# Interface mutations in a minibinder against an EthD domain-containing protein

The target was an EthD domain-containing protein from Pseudomonadota.

Target sequence: MSVSYFIRYEGEPEDAERFFSHYRTQHAAIMRQYPGIRACKLHHPVPWNDPVNVNKDRVLVLAELVFDDIDALNGALNAEIRMMSREDFLNFPKIIDGKISHLAVETETVF

Starting minibinder sequence: LKSSDFKMKLTSGEDFEGYKILTIQVKAKSRKNSLGVQRAIFNIIQGAGIKAFTLFAEETRDSFTKILRLTEKDYELLVKLIEEKILSN

Predicted starting complex, target first:
């Protein structure tokens, strides 16, 4: 089963255009060097209406880094380039009330 | 990175199987200093071949918390190296 590393960004960037431009260019160039990485996907929130009473999540963007398996993900997370990716956050615009959280998942296609 | 640029609290525990639990809490003067401490810990763990399993991690702009599960041997080595390479500067 493929493994994805989700990065959940919260908060409001002072300059959203610059945040995403930097992500798509300079940050992405760093992440392309992750050993075993297959894809980086940005999931942008959209307005939606669910008639059922559900808890709506509020995120700036949900990033997904795709790997073939957990060993590939762990290999990338332990590589020097991973720490360089973290240090690149110094080059992003300031995010008001910003928080970043991470989750690794195995993907099962049910249907 | 100087020890005057951050405060670090190390708290120890143990799980049901006898593994050591290390809680690392850092508050730094800046985001750059917080990342500098993270870099230093990363370099120690990788450079010494320490096997640490992350149970919990959280970060804000200038602070982070990391909770690790380690063997007793790796725990003792990690704490020693943090004290020698990070806290004694």
């Amino acid at each position: 089963m493929s493994v994805s590393y989700f990065i959940r960004y919260e908060g409001e960037p002072e300059d959203a255009e610059r945040f995403f431009s930097h992500y798509r260019t300079q940050h992405a160039a760093i992440m392309r060097q992750y050993p075993g990485i297959r894809a980086c996907k940005l999931h942008h929130p959209v307005p939606w209406n669910d008639p059922v009473n559900v808890n709506k999540d509020r995120v700036l963007v949900l990033a997904e880094l795709v790997f073939d398996d957990i060993d590939a993900l762990n290999g990338a997370l332990n590589a020097e380039i991973r720490m360089m990716s973290r240090e690149d956050f110094l080059n992003f615009p300031k995010i008001i009330d910003g928080k970043i959280s991470h989750l690794a998942v195995e993907t099962e296609t049910v249907f | 990175l100087k020890s005057s640029d951050f405060k670090m609290k190390l708290t120890s525990g143990e799980d049901f199987e006898g593994y050591k639990i290390l809680t690392i809490q850092v508050k730094a003067k800046s985001r750059k200093n917080s990342l500098g401490v993270q870099r230093a810990i990363f370099n120690i763990i990788q450079g010494a071949g320490i096997k640490a399993f992350t149970l919990f991690a959280e970060e804000t702009r200038d602070s982070f918390t990391k909770i690790l599960r380690l063997t007793e041997k790796d725990y003792e080595l990690l704490v020693k190296l943090i004290e020698e390479k990070i806290l004694s500067n």

All structures and outcomes described here were predicted by computation, and none was measured in an experiment.

## The middle of binder helix 1

The predicted outcome for p.Arg39Phe, with the starting design as the reference, was a loss of binding. Binder Arg39, on helix 1, had formed salt bridges with target Glu80 and Glu87 while resting against Met83. Phenylalanine cannot pair with these acids, which may explain the loss, although the variant could not be placed reliably on the target.

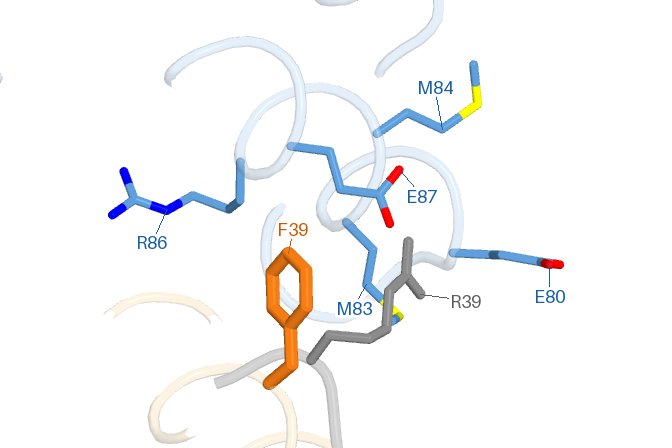
Binder p.Arg39Phe, with the old side chain in gray, the new one in orange, and target Glu80, Met83, Met84, Arg86 and Glu87 in blue. Each close-up shows one of several predicted models, with close polar atoms joined by dashes; the text counts only contacts that most of the models share.

With p.Arg39Glu, modelled binding deteriorated relative to the reference. No dependable bound structure emerged. The mutation put a negative charge where arginine had bridged target Glu80 and Glu87, so repulsion was a plausible cause. The starting design remained the reference.

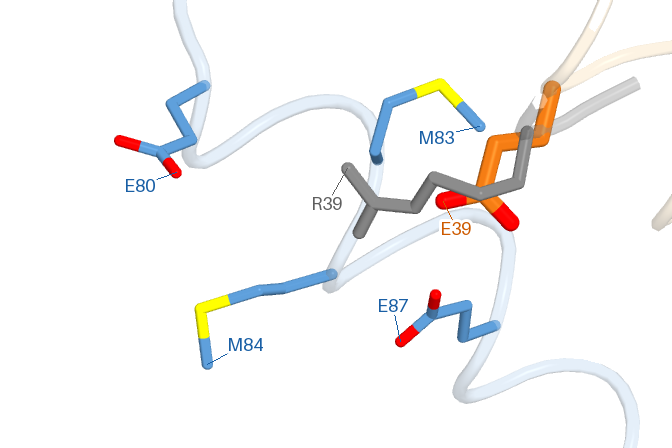
Binder p.Arg39Glu beside target Glu80, Met83, Met84 and Glu87.

For p.Phe16Leu/p.Gln38Glu/p.Ile41Leu, the prediction was improved binding. On binder helix 1, Gln38 had made a hydrogen bond to target Arg86. Glu38 formed a salt bridge instead and lay against both Arg86 and Met83 of the target. Binder positions 16, in a loop, and 41, in the helix, had no persistent target contact before or after. The new charge pair may have helped, but its effect was not separated from those of the leucines. This variant became the reference.

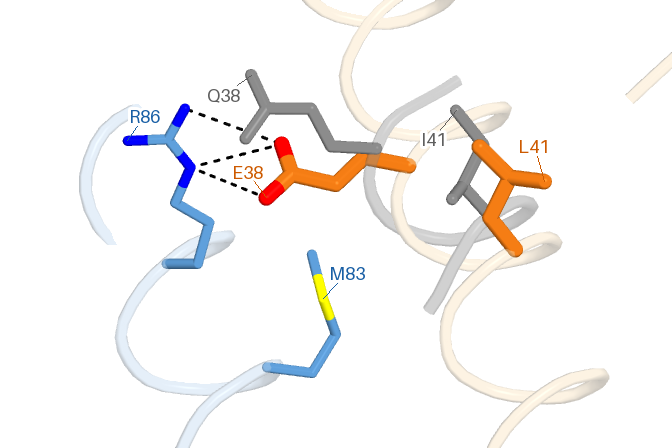
Binder p.Gln38Glu and p.Ile41Leu with target Met83 and Arg86.

Against this new baseline, p.Arg31Met/p.Lys32Met/p.Arg39Tyr sharply lowered predicted affinity. Both helix 1 methionines preserved contact with target Leu90, and binder Met31 also reached target Phe89. Binder Tyr39 stayed against target Met83 but replaced the salt bridges to Glu80 and Glu87 with a hydrogen bond to Glu87. Elsewhere, binder Ala57 gained a backbone hydrogen bond with target His102, and binder Glu58 met target Ser101. The lost charge pairs may have outweighed these additions, though no single mutation could be blamed.

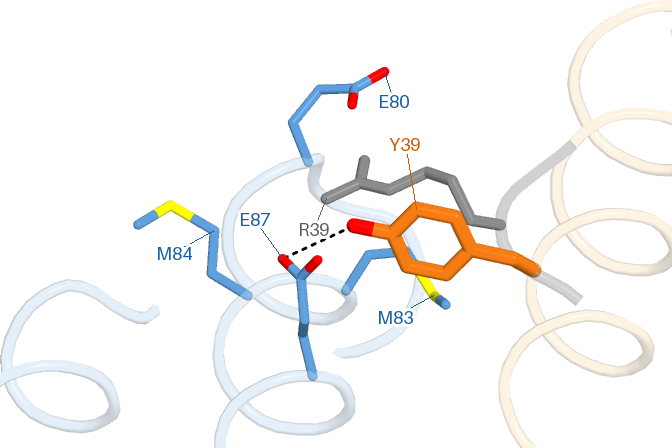
Binder p.Arg39Tyr with target Glu80, Met83, Met84 and Glu87.

The p.Glu38Trp variant was compared with the reference, and its predicted binding was worse. Tryptophan still touched target Met83 but gave up both the salt bridge and the packing with Arg86. The bulky ring apparently offered too little in exchange.

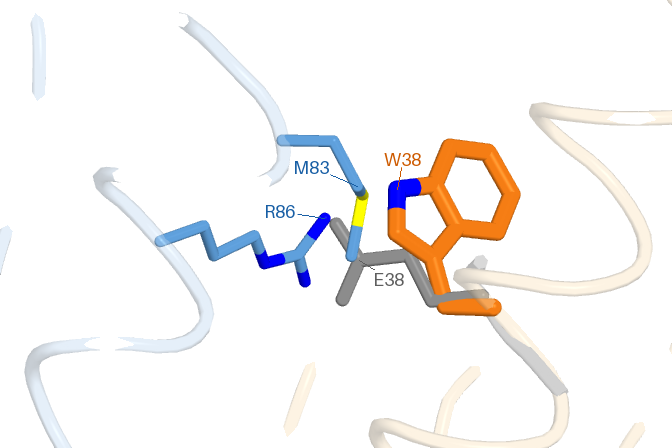
Binder p.Glu38Trp next to target Met83 and Arg86.

The computed outcome for p.Leu35Asn/p.Glu38Lys/p.Arg39Lys was a large loss of binding. In the reference, binder Leu35 on helix 1 lay against target Arg86 and Leu90, while binder Glu38 and Arg39 each met opposite charges. The variant made the first site polar, reversed the charge at the second and shortened the basic side chain at the third. Its placement was uncertain, and any of these changes could have contributed.

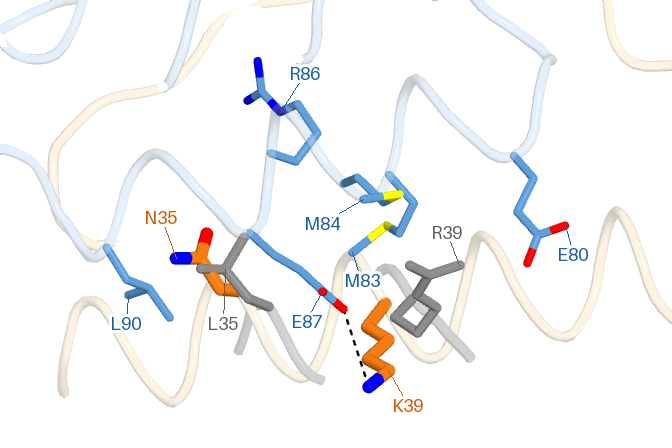
Binder p.Arg39Lys and p.Leu35Asn with target Glu80, Met83, Arg86, Glu87 and Leu90.

With p.Arg39Thr/p.Phe42Met/p.Asn43Ser, predicted binding deteriorated severely, and no reliable complex was obtained. Further along helix 1, binder Phe42 had covered target Asn78, Ala79, Glu80 and Met83, whereas binder Asn43 had only grazed Glu80. Removing the broad aromatic face and the arginine's salt bridges together probably stripped away much of this patch's support.

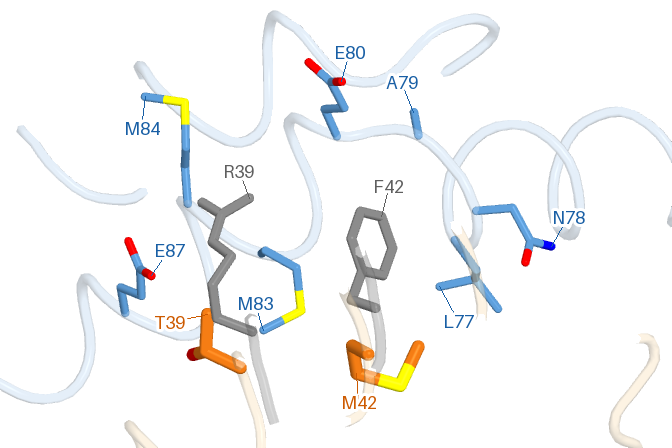
Binder p.Phe42Met and p.Arg39Thr with target Asn78, Ala79, Glu80, Met83 and Glu87.

For p.Arg39Lys alone, the prediction was greatly weakened binding. Lysine lay against target Met83 and Glu87 and kept the salt bridge to Glu87, but lost the one to Glu80. Positive charge was therefore not sufficient. Arginine's longer reach and broad guanidinium group probably let it span acids that lysine's single amino group could not engage together.

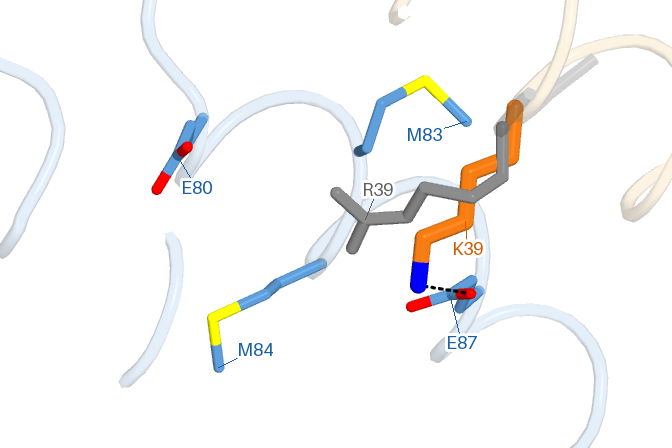
Binder p.Arg39Lys beside target Glu80, Met83, Met84 and Glu87.

With the reference as the baseline, p.Glu38Arg left predicted affinity about the same. The salt bridge to target Arg86 gave way to a close approach of like charges. Meanwhile, binder Arg31 gained hydrogen bonds to the backbone of target Leu90 and Phe92, and binder Leu35 reached target Glu87. These contacts may have compensated, or the original bridge may have contributed little. Glu38 was retained in the binder.

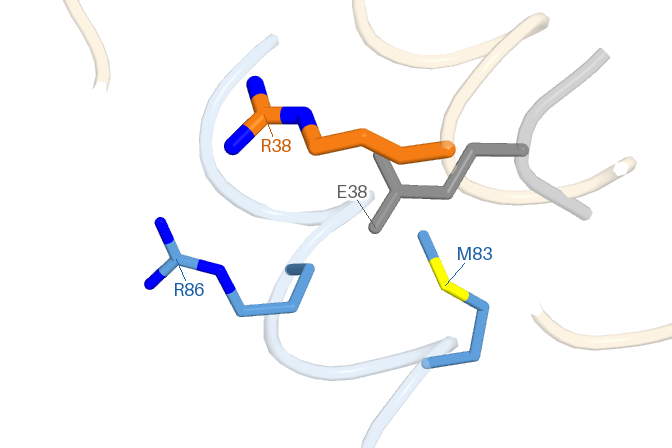
Binder p.Glu38Arg with target Met83 and Arg86.

## The length of binder helix 1 and strand 3

The p.Lys32Phe/p.Leu35Trp variant was predicted to bind far worse than the reference. Both original side chains had touched target Leu90, and the leucine had also met target Arg86. Two large rings might have crowded this surface, but without a trustworthy bound arrangement that remained conjecture.

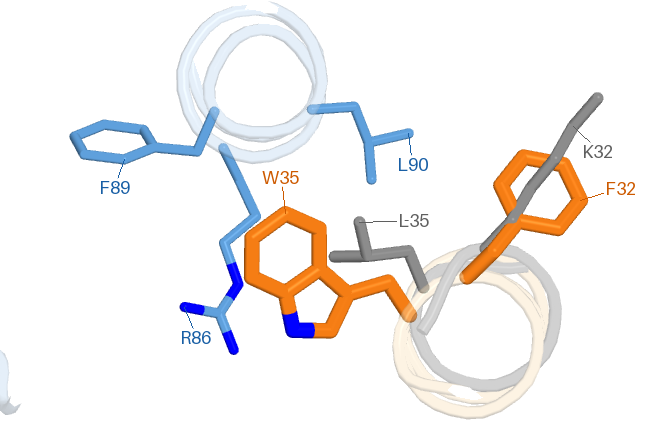
Binder p.Leu35Trp and p.Lys32Phe with target Arg86, Phe89 and Leu90.

The predicted binding outcome for p.Arg39Phe, now made in the reference carrying Leu16, Glu38 and Leu41, was essentially no change. The salt bridges to target Glu80 and Glu87 disappeared, and the ring settled against Met83, Arg86 and Glu87. On binder strand 3, Ala57 gained packing and a backbone hydrogen bond with target His102, and binder Glu58 hydrogen-bonded to target Ser101. Binder Glu38 and Phe42 lost contact with target Met83 and Glu80, respectively. The new contacts may have balanced the losses. The mutation was not kept, but the contrast with its effect in the starting design showed that its cost depended on the surrounding sequence.

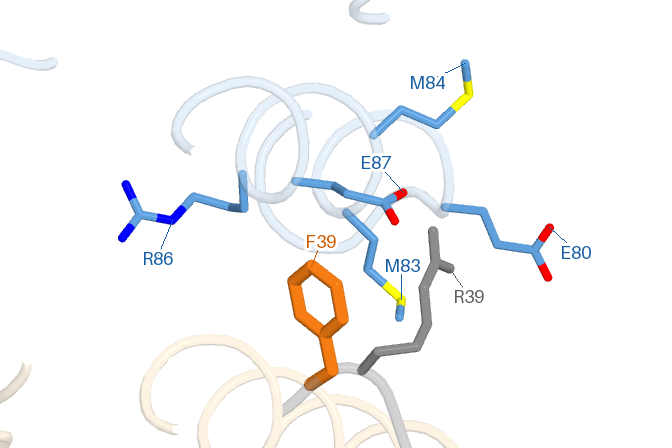
Binder p.Arg39Phe with target Glu80, Met83, Met84, Arg86 and Glu87.

With p.Leu35Val/p.Phe42Ile/p.Glu59Lys, modelled binding deteriorated greatly, and the binder's position was unresolved. The smaller, β-branched residues may have fitted poorly against target Leu90 and the Asn78 to Met83 patch, and such residues generally suit helices less well. On binder strand 3, lysine also reversed the charge that had paired with target Arg86. These effects could not be separated.

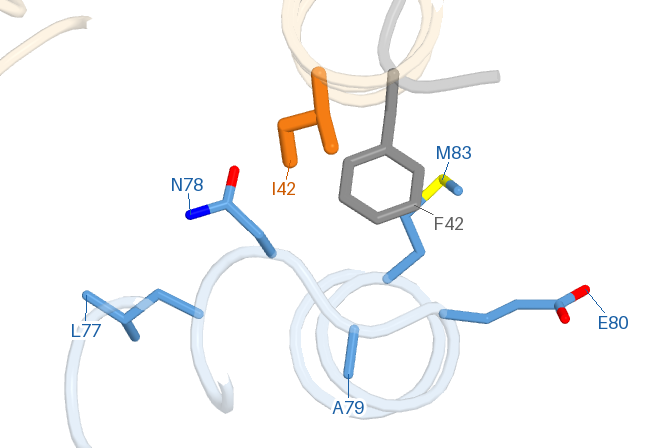
Binder p.Phe42Ile with target Leu77, Asn78, Ala79, Glu80 and Met83.

For p.Leu35Phe/p.Glu38Leu/p.Glu59Phe, the prediction was weakened binding. Binder Phe35 added target Glu87 and Phe89 to the existing contacts with Arg86 and Leu90. Binder Leu38 touched only target Met83, and binder Phe59 leaned on target Arg86. Both salt bridges to that arginine were gone, and the added nonpolar contact apparently did not replace them.

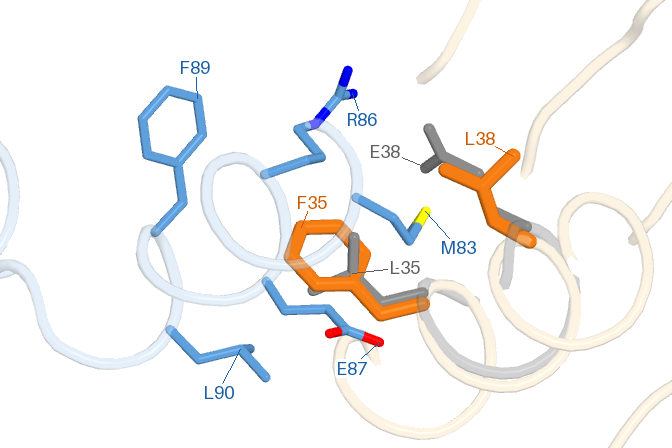
Binder p.Leu35Phe and p.Glu38Leu with target Met83, Arg86, Glu87, Phe89 and Leu90.

Relative to the reference, p.Arg39Trp lowered expected affinity by a wide margin. The indole contacted target Met83 and Met84, and the bridges to Glu80 and Glu87 were lost. Unlike phenylalanine in the same background, it neither lay against target Arg86 and Glu87 nor brought new strand contacts, which may explain the difference between the two rings.

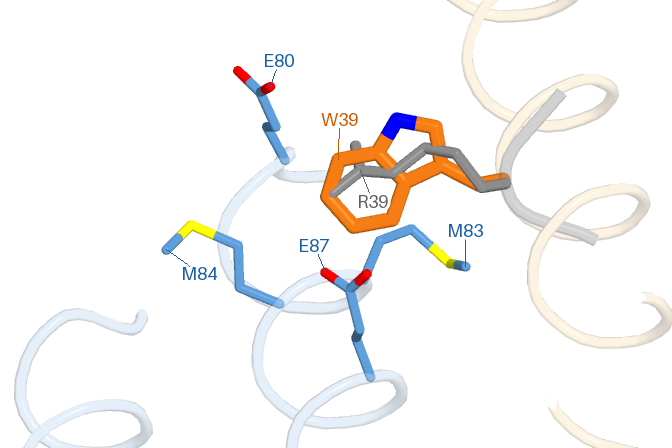
Binder p.Arg39Trp beside target Glu80, Met83, Met84 and Glu87.

The p.Arg39Ala/p.Asn43Leu variant was judged far worse than the reference in predicted binding. It yielded no credible bound geometry. Alanine lacks the charge and length with which arginine had engaged target Glu80, Met83 and Glu87. Leucine at binder position 43, previously at the very edge of contact with target Glu80, evidently supplied no adequate substitute.

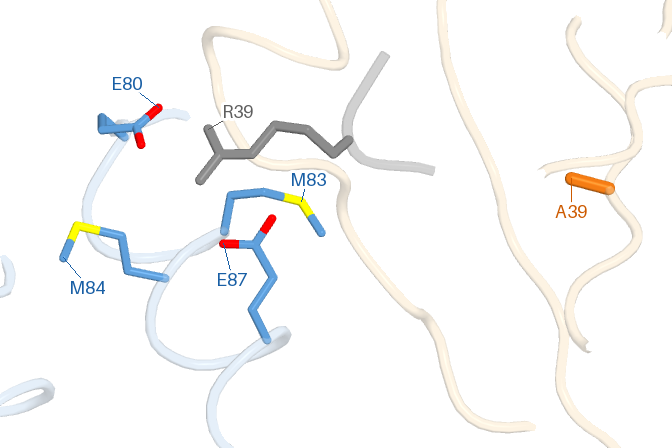
Binder p.Arg39Ala, with the variant superimposed on the reference pose, near target Glu80, Met83, Met84 and Glu87.

The computed outcome for p.Arg39Ser/p.Gln46Tyr/p.Glu59Gln was a heavy loss of binding. Binder Gln46, on helix 1, had touched and hydrogen-bonded to target Asn78. The other mutations neutralized the partners of target Glu80, Glu87 and Arg86 at binder positions 39 and 59. Lost charge pairing was a likely contributor, but the complex was too uncertain to show what the tyrosine did. The reference stayed unchanged.

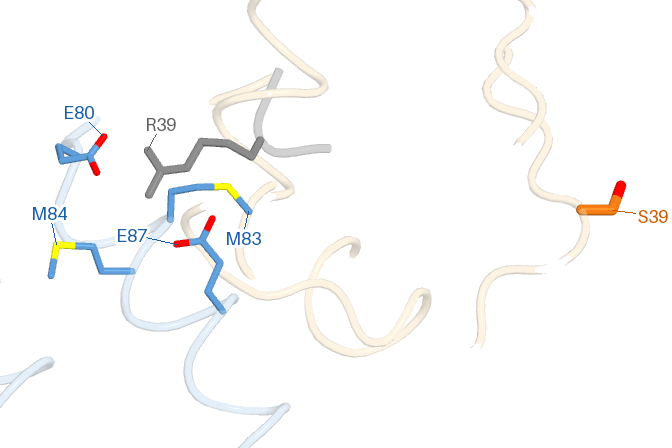
Binder p.Arg39Ser, with the variant overlaid on the reference pose, near target Glu80, Met83, Met84 and Glu87.

## The binder strands

With p.Lys66Leu, predicted binding improved over the reference. Neither residue at this position on binder strand 4 made sustained contact with the target. On strand 3, however, binder Ala57 gained packing and a backbone hydrogen bond with target His102, and binder Glu58 gained a hydrogen bond to target Ser101. Binder Glu38 lost its contact with target Met83. Leucine may have acted indirectly by altering how the binder's sheet sat, although the contacts did not reveal a mechanism. This variant became the reference.

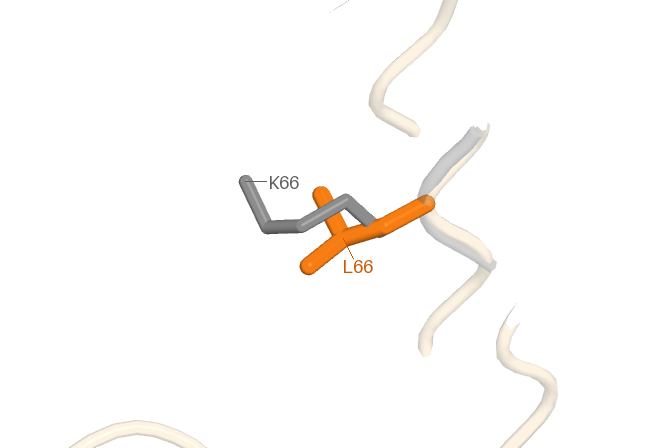
Binder p.Lys66Leu, with the previous binder superimposed on the new pose and no target residue near enough to draw.

For p.Glu59Tyr, the prediction was much weaker binding. Binder Glu59 had formed a salt bridge with target Arg86 and made both packing contact and a backbone hydrogen bond with Ile100. Tyrosine kept the backbone bond and lay against target Arg86 and His102, without the charge pair. Binder Glu58 lost its bond to target Ser101, and binder Lys32 left target Leu90. New contacts from binder Arg31 to the target Phe92 backbone and from binder Leu35 to target Glu87 did not compensate. The result suggested that the acid mattered here, and it was retained.

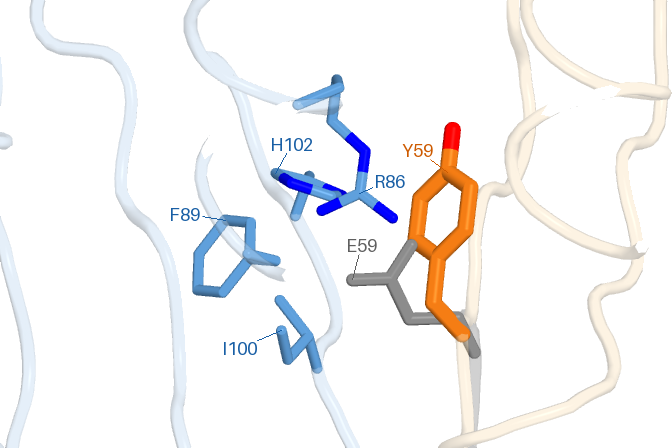
Binder p.Glu59Tyr with target Arg86, Phe89, Ile100 and His102.

## The N-terminal part of binder helix 1

With the reference as the baseline, p.Arg31Gln/p.Asn33Ala raised predicted affinity. Binder Gln31 preserved the arginine's hydrogen bond to the backbone of target Phe89 and its contact with Leu90. Binder position 33 had no lasting target contact in either form, and binder Lys32 no longer touched target Leu90. The contacts thus did not explain the gain. Alanine's preference for helices or reduced positive charge may have helped, but neither mutation was tested alone. Both were kept.

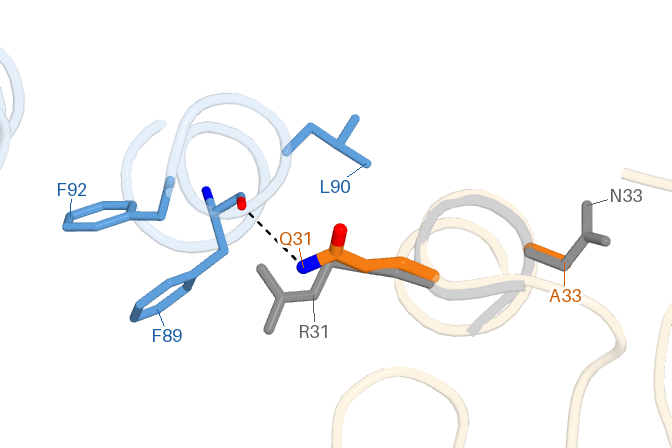
Binder p.Arg31Gln and p.Asn33Ala with target Phe89, Leu90 and Phe92.

## The whole interface

The best design carried p.Phe16Leu/p.Arg31Gln/p.Asn33Ala/p.Gln38Glu/p.Ile41Leu/p.Lys66Leu. Its predicted binding was far better than that of the starting design, and its interface was modelled with confidence.

Final sequence: LKSSDFKMKLTSGEDLEGYKILTIQVKAKSQKASLGVERALFNIIQGAGIKAFTLFAEETRDSFTLILRLTEKDYELLVKLIEEKILSN

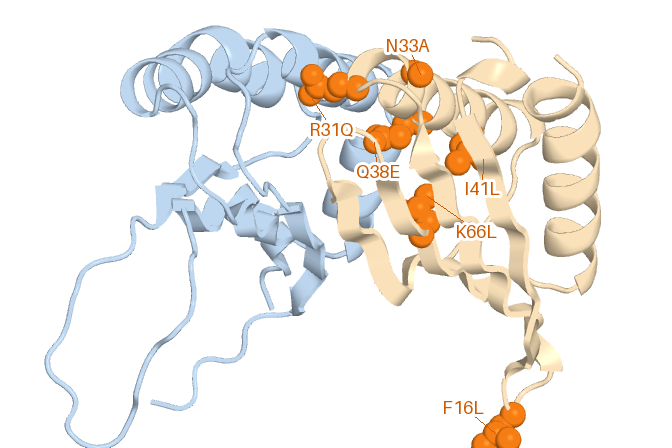
The final complex, with the target in pale blue, the binder in pale orange and side chains that differ from the start as orange spheres.

The predictions favored a binder helix that matched both the charges and the nonpolar surface between target Asn78 and Leu90. At binder position 39, they favored arginine, spanning target Glu80 and Glu87 while resting on Met83. Only phenylalanine matched it, and only in one background. Target Arg86 was met by glutamates at binder positions 59 and 38, with the latter charge apparently less critical, since arginine was tolerated there. Binder Leu35 and Phe42 supplied nonpolar packing and Gln46 a hydrogen bond to target Asn78, though these were changed only alongside other residues. At binder position 31, neutral glutamine sufficed to bond to the target Phe89 backbone.

The favored design also joined binder strand 3, from Ala57 to Glu59, to target Lys99 through His102 by backbone and side-chain hydrogen bonds, with binder Arg61 resting against target Lys94. Strand contacts alone did not ensure a predicted gain. Every improvement included a leucine or alanine at a position without steady target contact, so such positions also merited attention.

The predictions disfavored lysine, glutamate or tryptophan at binder position 39, tryptophan at 38 and tyrosine at 59. They also disfavored combinations that shrank binder residues 39 or 42, placed large rings at both 32 and 35, or exchanged the acids around target Arg86 for hydrophobic side chains.